Client: The target is an Imm33-like domain-containing protein from Paraburkholderia: MKNKSDTLEDLQKETCRKYDLSAIAPEGTVAVALDTIGKFPIYGERVALKDGEEVSWFFHCKSFFSKVDSYKSVQTEQLKDILPAASKFLGLPHGSGFVLDAEGNEQVWAIQNGAMGVRVQSHI

The starting nanobody, numbered sequentially, is: QVQLVESGGGLVQVGGSLRLSCVVSGSVSSLELMGWYRQAPGKRREMVADIRDDGDTDYAGSVKGRFTISRDNAKKTSYLQMNNVKPEDTGVYYCRLNSGWVYWGQGTQVTVSS

Structure prediction before any mutation:
């Protein structure tokens, strides 16, 4: 029986490799706008951590303001149960983000060498 | 093809004012959320302000009371009015559009001089 952690880590590395990014392990806690779950597109953004901060990932679905009060802390291991399609992106480096639509098309942005790179990939 | 083009950046004296514009060209399904982000050298990119299609706004605490975001839907344009600028406002300002996908502008430099 495979460890879920090992399988997810491999998927995160593969996703990052697809965009020429090195995977960075997620923190143990992420922020999720739980009242938006079940809608599309799925948005994720990974912000740089300031001193003392423990949460870099912010997820929401469908367009809305990213108000702090809307996000709830969730254990990263639980993201598979709450927002499974987002789990493969957890390794994106700080400063990155993604959009995933209902058809499986995705967009990833990241800063590389001081410039914003945006890539779009259609579903298979 | 969607493009976001910032303009209005440049040199401004401490305490002065500057207005940034971001024009969206190309076909988009909606102008759901328009925003401005900034990045200073050696700092993380941070949200400055955003404005929803219903007019609701949000601001970073560091700019509240000094900056005002607005939009002109007919011109597909967002504006960032920067008043009483400070040295810490120096950086590259990026406009952003959420319209299903996320679109970014190329950035415009703002430099606050004493």
């Amino acid at each position: 029986m495979k460890n879920k952690s090992d399988t997810l880590e491999d998927l995160q590395k593969e996703t990052c490799r697809k965009y020429d990014l090195s995977a960075i392990a997620p923190e143990g806690t992420v922020a999720v706008a739980l009242d938006t779950i079940g809608k599309f597109p799925i948005y994720g953004e990974r912000v740089a951590l300031k001193d003392g901060e423990e949460v870099s990932w912010f997820f929401h679905c469908k367009s809305f303001f990213s108000k702090v009060d809307s996000y709830k802390s969730v254990q990263t291991e639980q993201l598979k149960d709450i927002l499974p399609a987002a789990s493969k992106f957890l390794g994106l480096p700080h400063g990155s983000g993604f959009v995933l639509d209902a058809e499986g098309n995705e967009q990833v942005w990241a800063i590389q060498n001081g410039a914003m790179g945006v890539r779009v990939q259609s579903h298979i | 093809q969607v493009q976001l083009v910032e303009s209005g950046g440049g040199l401004v004296q401490v305490g002065g004012s500057l207005r940034l514009s971001c024009v969206v060209s190309g076909s988009v399904s909606s102008l759901e959320l328009m925003g401005w982000y900034r990045q200073a050298p050696g700092k993380r990119r941070e949200m400055v302000a955003d404005i929803r299609d219903d007019g609701d706004t949000d601001y970073a605490g560091s700019v509240k009371g000094r900056f005002t975001i607005s939009r002109d839907n007919a011109k597909k344009t967002s504006y960032l009015q920067m008043n009483n600028v400070k040295p810490e406002d120096t950086g590259v300002y990026y406009c952003r559009l959420n319209s299903g996908w996320v679109y970014w502008g190329q950035g415009t430099q703002v430099t606050v001089s004493s």

Consultant: All structures and binding outcomes here are computed predictions, not measurements.

Client: The first candidate changes D to R at position 56 and V to L at position 102. D56, in CDR2, has no steady contact; V102, in CDR3, packs against target Y43, V99 and W109. Might it bind more poorly?

Consultant: No; predicted binding is similar, so the baseline stays. R56 finds no partner, while L102 keeps the same hydrophobic neighbours and backbone hydrogen bond to target Q107.

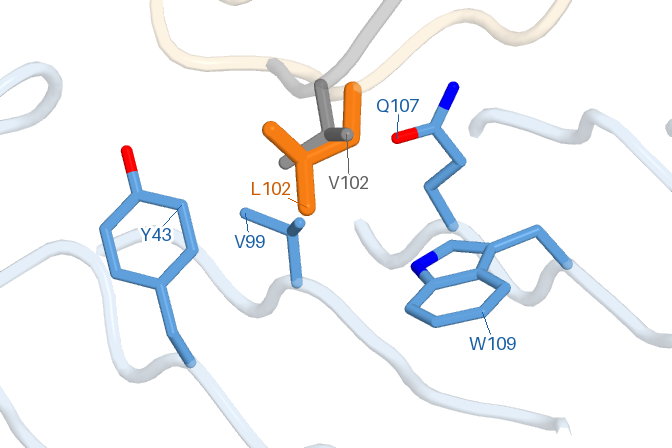
V to L at position 102 beside target Y43, V99, Q107 and W109, with the old side chain gray, the new orange and target residues blue. Dashes in these pictures mark polar contacts in a single prediction; the text counts only contacts that most of the models share.

Client: In CDR3, R96 forms a salt bridge with target E45, and G100's backbone hydrogen-bonds to target Y43. Do R to N at position 96 and G to W at position 100 make the association less stable?

Consultant: Yes, far less stable in prediction, with no reliable binding arrangement. Losing the charge pair or adding a bulky ring could be responsible.

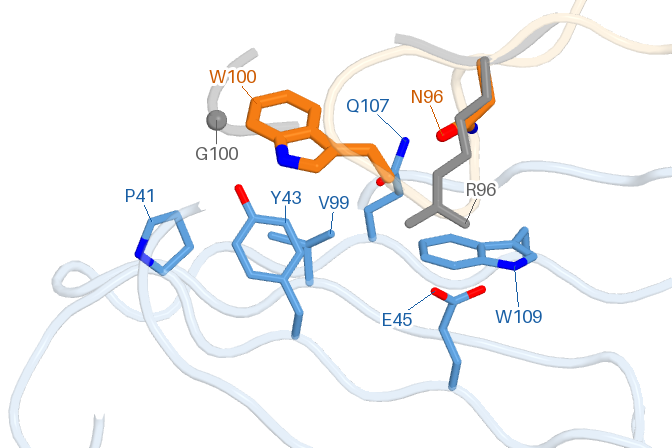
R to N at position 96 and G to W at position 100, overlaid on the baseline pose near target Y43 and E45.

Client: If we swap in G to D at position 100 and V to I at position 102, both facing target Y43, does the binder hold on differently?

Consultant: Yes, its predicted hold is much weaker, and the model cannot place it confidently. Aspartate might be repelled by target D101, though this pair cannot assign blame.

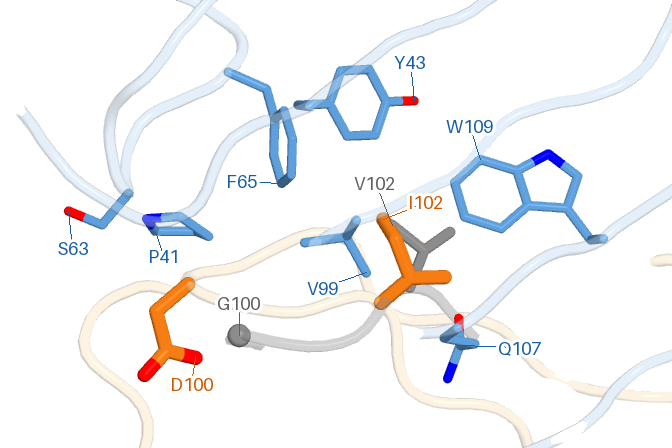
G to D at position 100 and V to I at position 102, with target P41, Y43, V99 and W109.

Client: Do D to T at position 50, a CDR2 site without steady contact, and G to K at position 100, beside target Y43, make a weaker binder?

Consultant: No, a stronger one is predicted, and it becomes the baseline. K100 keeps the backbone bond, packs against target P41 and forms a salt bridge with target D101. T50 has no steady partner, so lysine is the likelier contributor, although neither is tried alone.

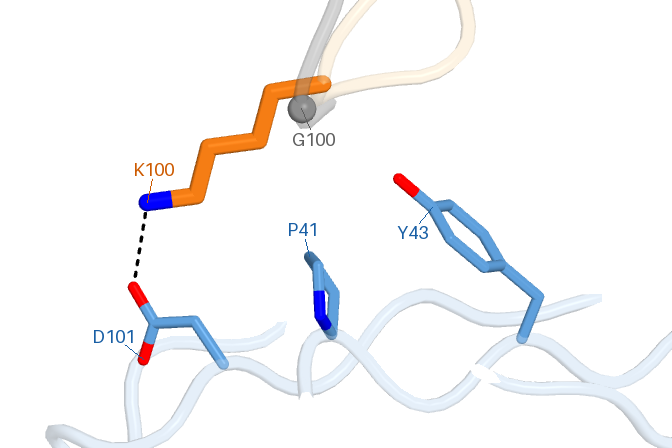
G to K at position 100, with target P41, Y43 and D101.

Client: E32, in CDR1, touches target F64; W101, in CDR3, lies against target V99, D101 and N105 through Q107. Might E to Y at position 32 with W to F at position 101 bind more poorly?

Consultant: Yes, much poorer binding is expected, with no dependable pose. Phenylalanine may cover too little of tryptophan's broad patch, or tyrosine may disturb CDR1.

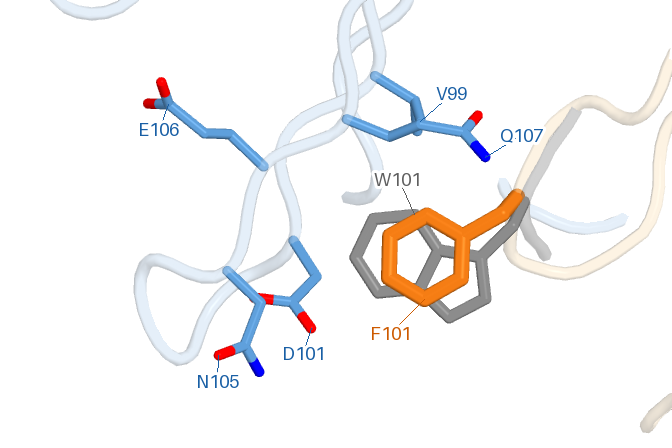
W to F at position 101, with target V99, D101, N105, E106 and Q107.

Client: D56 has no steady partner, and S99, in CDR3, only grazes target Y43 and F64. Do D to T at position 56 and S to E at position 99 destabilize the association?

Consultant: No, predicted stability is about the same, and the baseline stands. Neither new side chain engages the target further.

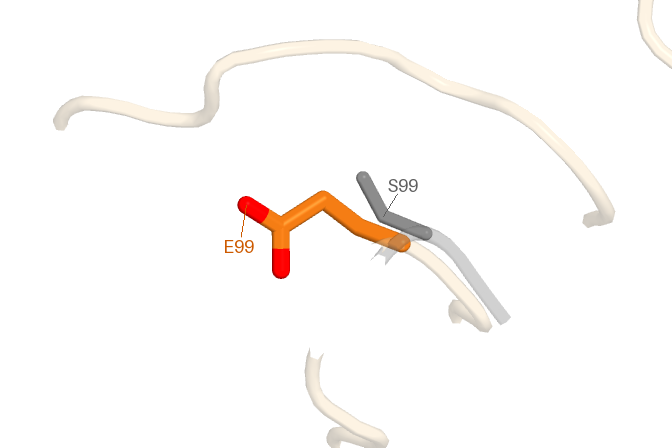
S to E at position 99, with no target residue close enough to draw.

Client: L33, in CDR1, just brushes target F64. If we swap in L to E at position 33, plus D to T at position 56, still out of contact, does the hold change?

Consultant: Yes, it should hold on better, and both substitutions enter the baseline. E33 packs against target F65 and S66, hydrogen-bonding to the serine's side chain and backbone. Binder R52 and D58 also engage target K67. T56 remains unpartnered, so glutamate's hold on this loop probably explains the gain.

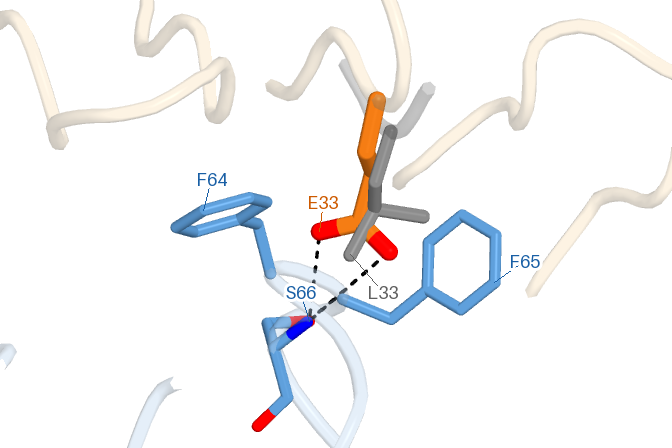
L to E at position 33, with target F64, F65 and S66.

Client: In CDR3, N98 hydrogen-bonds to target F64's backbone, and K100 pairs with target D101. Do N to Y at position 98 and K to R at position 100 weaken the binder?

Consultant: Yes, it is predicted to be far weaker. Y98 reaches target Y43, H60 and F65, and R100 pairs with target D101 and E103. But the binder shifts and E33 loses target S66, which may outweigh those additions.

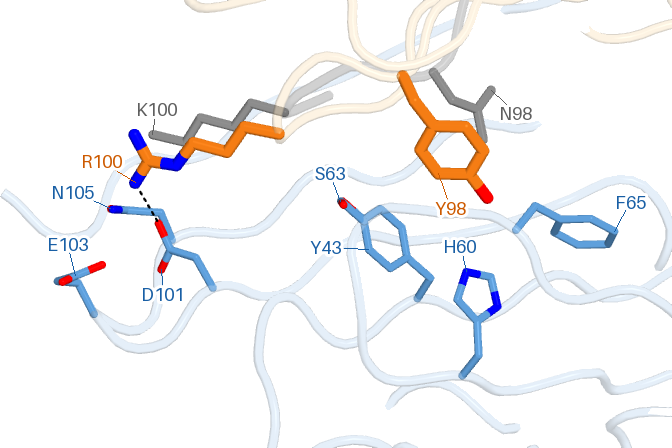
N to Y at position 98 and K to R at position 100, with target Y43, H60, F65, D101 and E103.

Client: R52, in CDR2, packs against target F65 and bonds to target K67's backbone, while N98 bonds to target F64. Might R to Y at position 52 with N to E at position 98 bind more poorly?

Consultant: Yes, poorer binding is expected. Y52 rests against target S66 and K67, and E98 against target Y43, in a shifted pose. Both backbone bonds disappear, suggesting that packing alone cannot replace them.

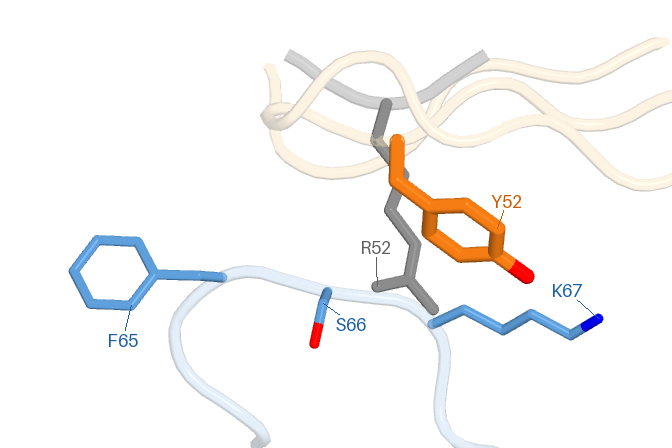
R to Y at position 52, with target F65, S66 and K67.

Client: E33 grips target F65 and S66, and T50 skims that serine. Does reverting E to L at position 33 and T to D at position 50 make the association less stable?

Consultant: Yes, the modelled association is less stable. Neither restored residue makes steady contact, and the binder moves. Leucine cannot supply glutamate's hydrogen bonds, though D50 may also matter.

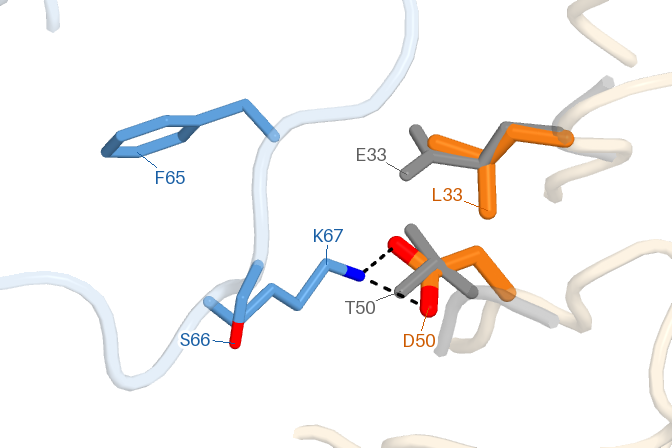
E to L at position 33 and T to D at position 50, with target F65, S66 and K67.

Client: R96 and K100 pair with target E45 and D101. If we swap in R to Y at position 96 and K to P at position 100, does the hold change?

Consultant: Yes, it is predicted to lose hold badly, with no convincing pose. Both positive charges go, and proline may also distort CDR3.

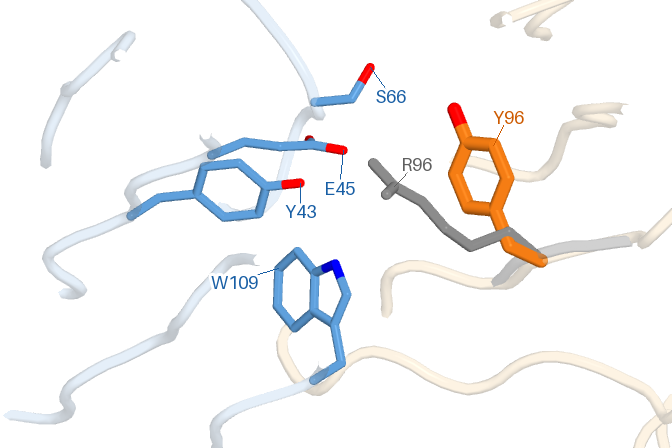
R to Y at position 96, overlaid on the baseline pose near target Y43, E45 and W109.

Client: Does E to Y at position 33 alone, replacing the residue bonded to target S66, make a weaker binder?

Consultant: Yes, weaker by prediction. Y33 packs against target F64 but makes neither bond to S66. This isolates position 33 and suggests that glutamate's hydrogen bonds are worth more than aromatic packing.

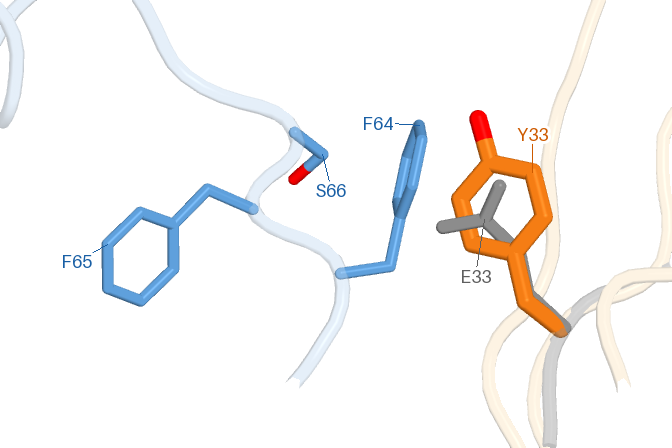
E to Y at position 33, with target F64, F65 and S66.

Client: D58, in CDR2, pairs with target K67, and N98 bonds to target F64. Might D to Y at position 58 with N to T at position 98 bind more poorly?

Consultant: Yes, it should bind more poorly. Y58 hardly reaches target K67, T98 leans on target Y43, and E33 loses its bonds to target S66. Every candidate replacing N98 shifts the pose, hinting that asparagine helps position the binder, though each carries another substitution.

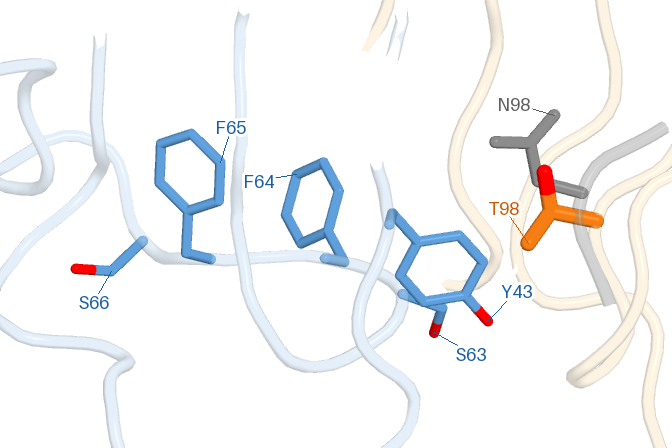
N to T at position 98, with target Y43, F64, F65 and S66.

Client: V102 now packs against target W109, with a backbone bond to target Q107. Does V to I at position 102 alone destabilize the association?

Consultant: No, predicted association becomes more stable, making this the baseline. I102 keeps both contacts and adds target Y43, its extra carbon plausibly filling the space between the rings. Binder Y37 gains a bond to target S66, while the links to K67 fade. This also casts suspicion on D100 in the earlier pairing with isoleucine.

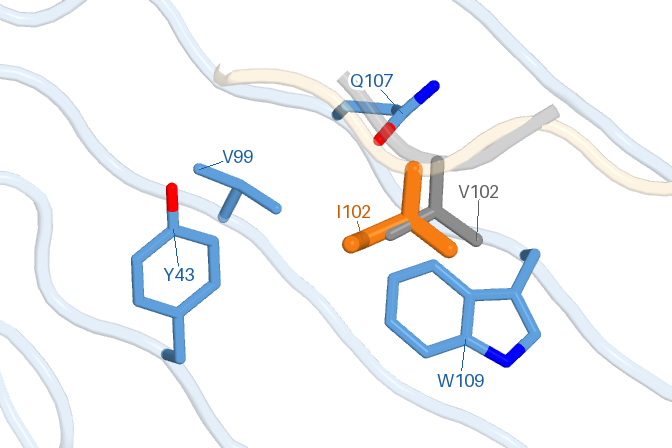
V to I at position 102, with target Y43, V99, Q107 and W109.

Client: If we swap in I to S at position 102, between target Y43 and W109, does the binder hold on differently?

Consultant: Yes, a far weaker hold is predicted, without a trustworthy pose. Small, polar serine probably leaves that hydrophobic space unfilled.

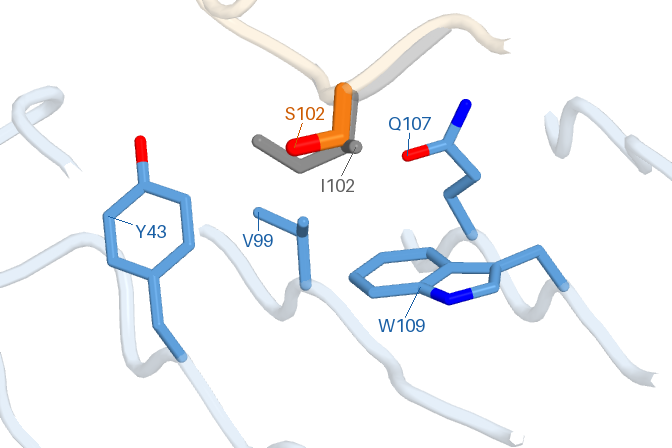
I to S at position 102, overlaid on the baseline pose near target Y43 and W109.

Client: Does I to L at position 102, against those same rings, make a weaker binder?

Consultant: Yes, much weaker in prediction. L102 keeps target W109 and Q107 but trades Y43 for F64 as the binder shifts. Leucine seems tolerated in the first candidate, so the preferred branching may depend on the surrounding interface; the contacts do not fully explain the large drop.

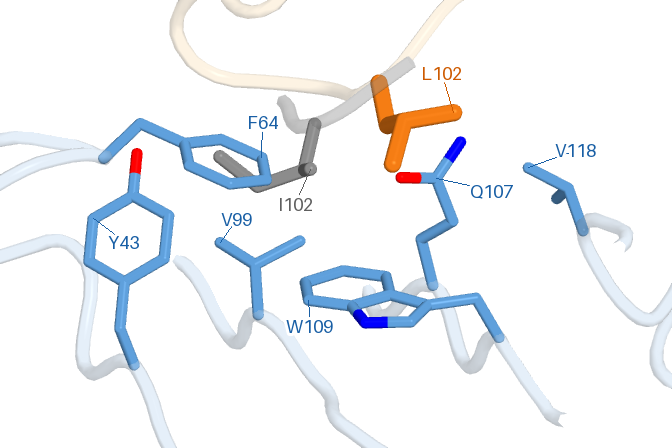
I to L at position 102, with target Y43, F64, Q107 and W109.

Client: Which design is best overall?

Consultant: The one carrying E33, T50, T56, K100 and I102, predicted to bind far better than the start: QVQLVESGGGLVQVGGSLRLSCVVSGSVSSLEEMGWYRQAPGKRREMVATIRDDGTTDYAGSVKGRFTISRDNAKKTSYLQMNNVKPEDTGVYYCRLNSKWIYWGQGTQVTVSS

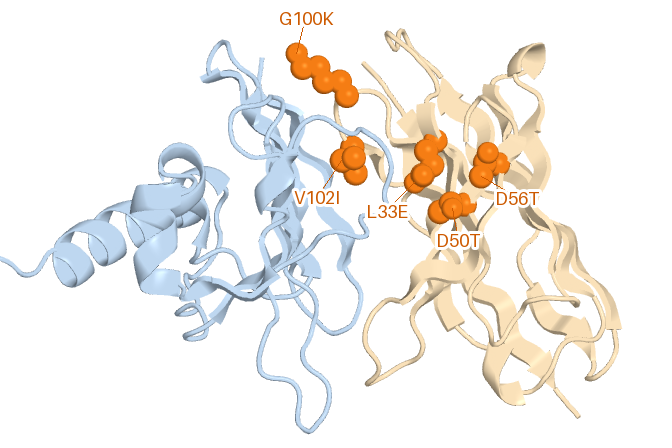
The final complex, with the target pale blue, the binder pale orange and the changed side chains as orange spheres.

Client: What does this target want from a binder?

Consultant: The predictions favor a CDR3 with isoleucine at 102 between target Y43 and W109, tryptophan at 101 across the neighbouring strands, and positive R96 and K100 opposite target E45 and D101. They favor hydrogen bonds from binder E33 and N98 to the target's F64–S66 loop. Framework R44, R45 and W104 add contacts that no substitution probes, while positions 56 and 99 look tolerant.

They disfavor tyrosine at 33, serine at 102 and, in the improved interface, leucine at 102. On evidence from paired substitutions only, they also argue against replacing R96, N98 or W101, or putting an acid at 100. New contacts seem a poor trade when they cost the hold on target S66.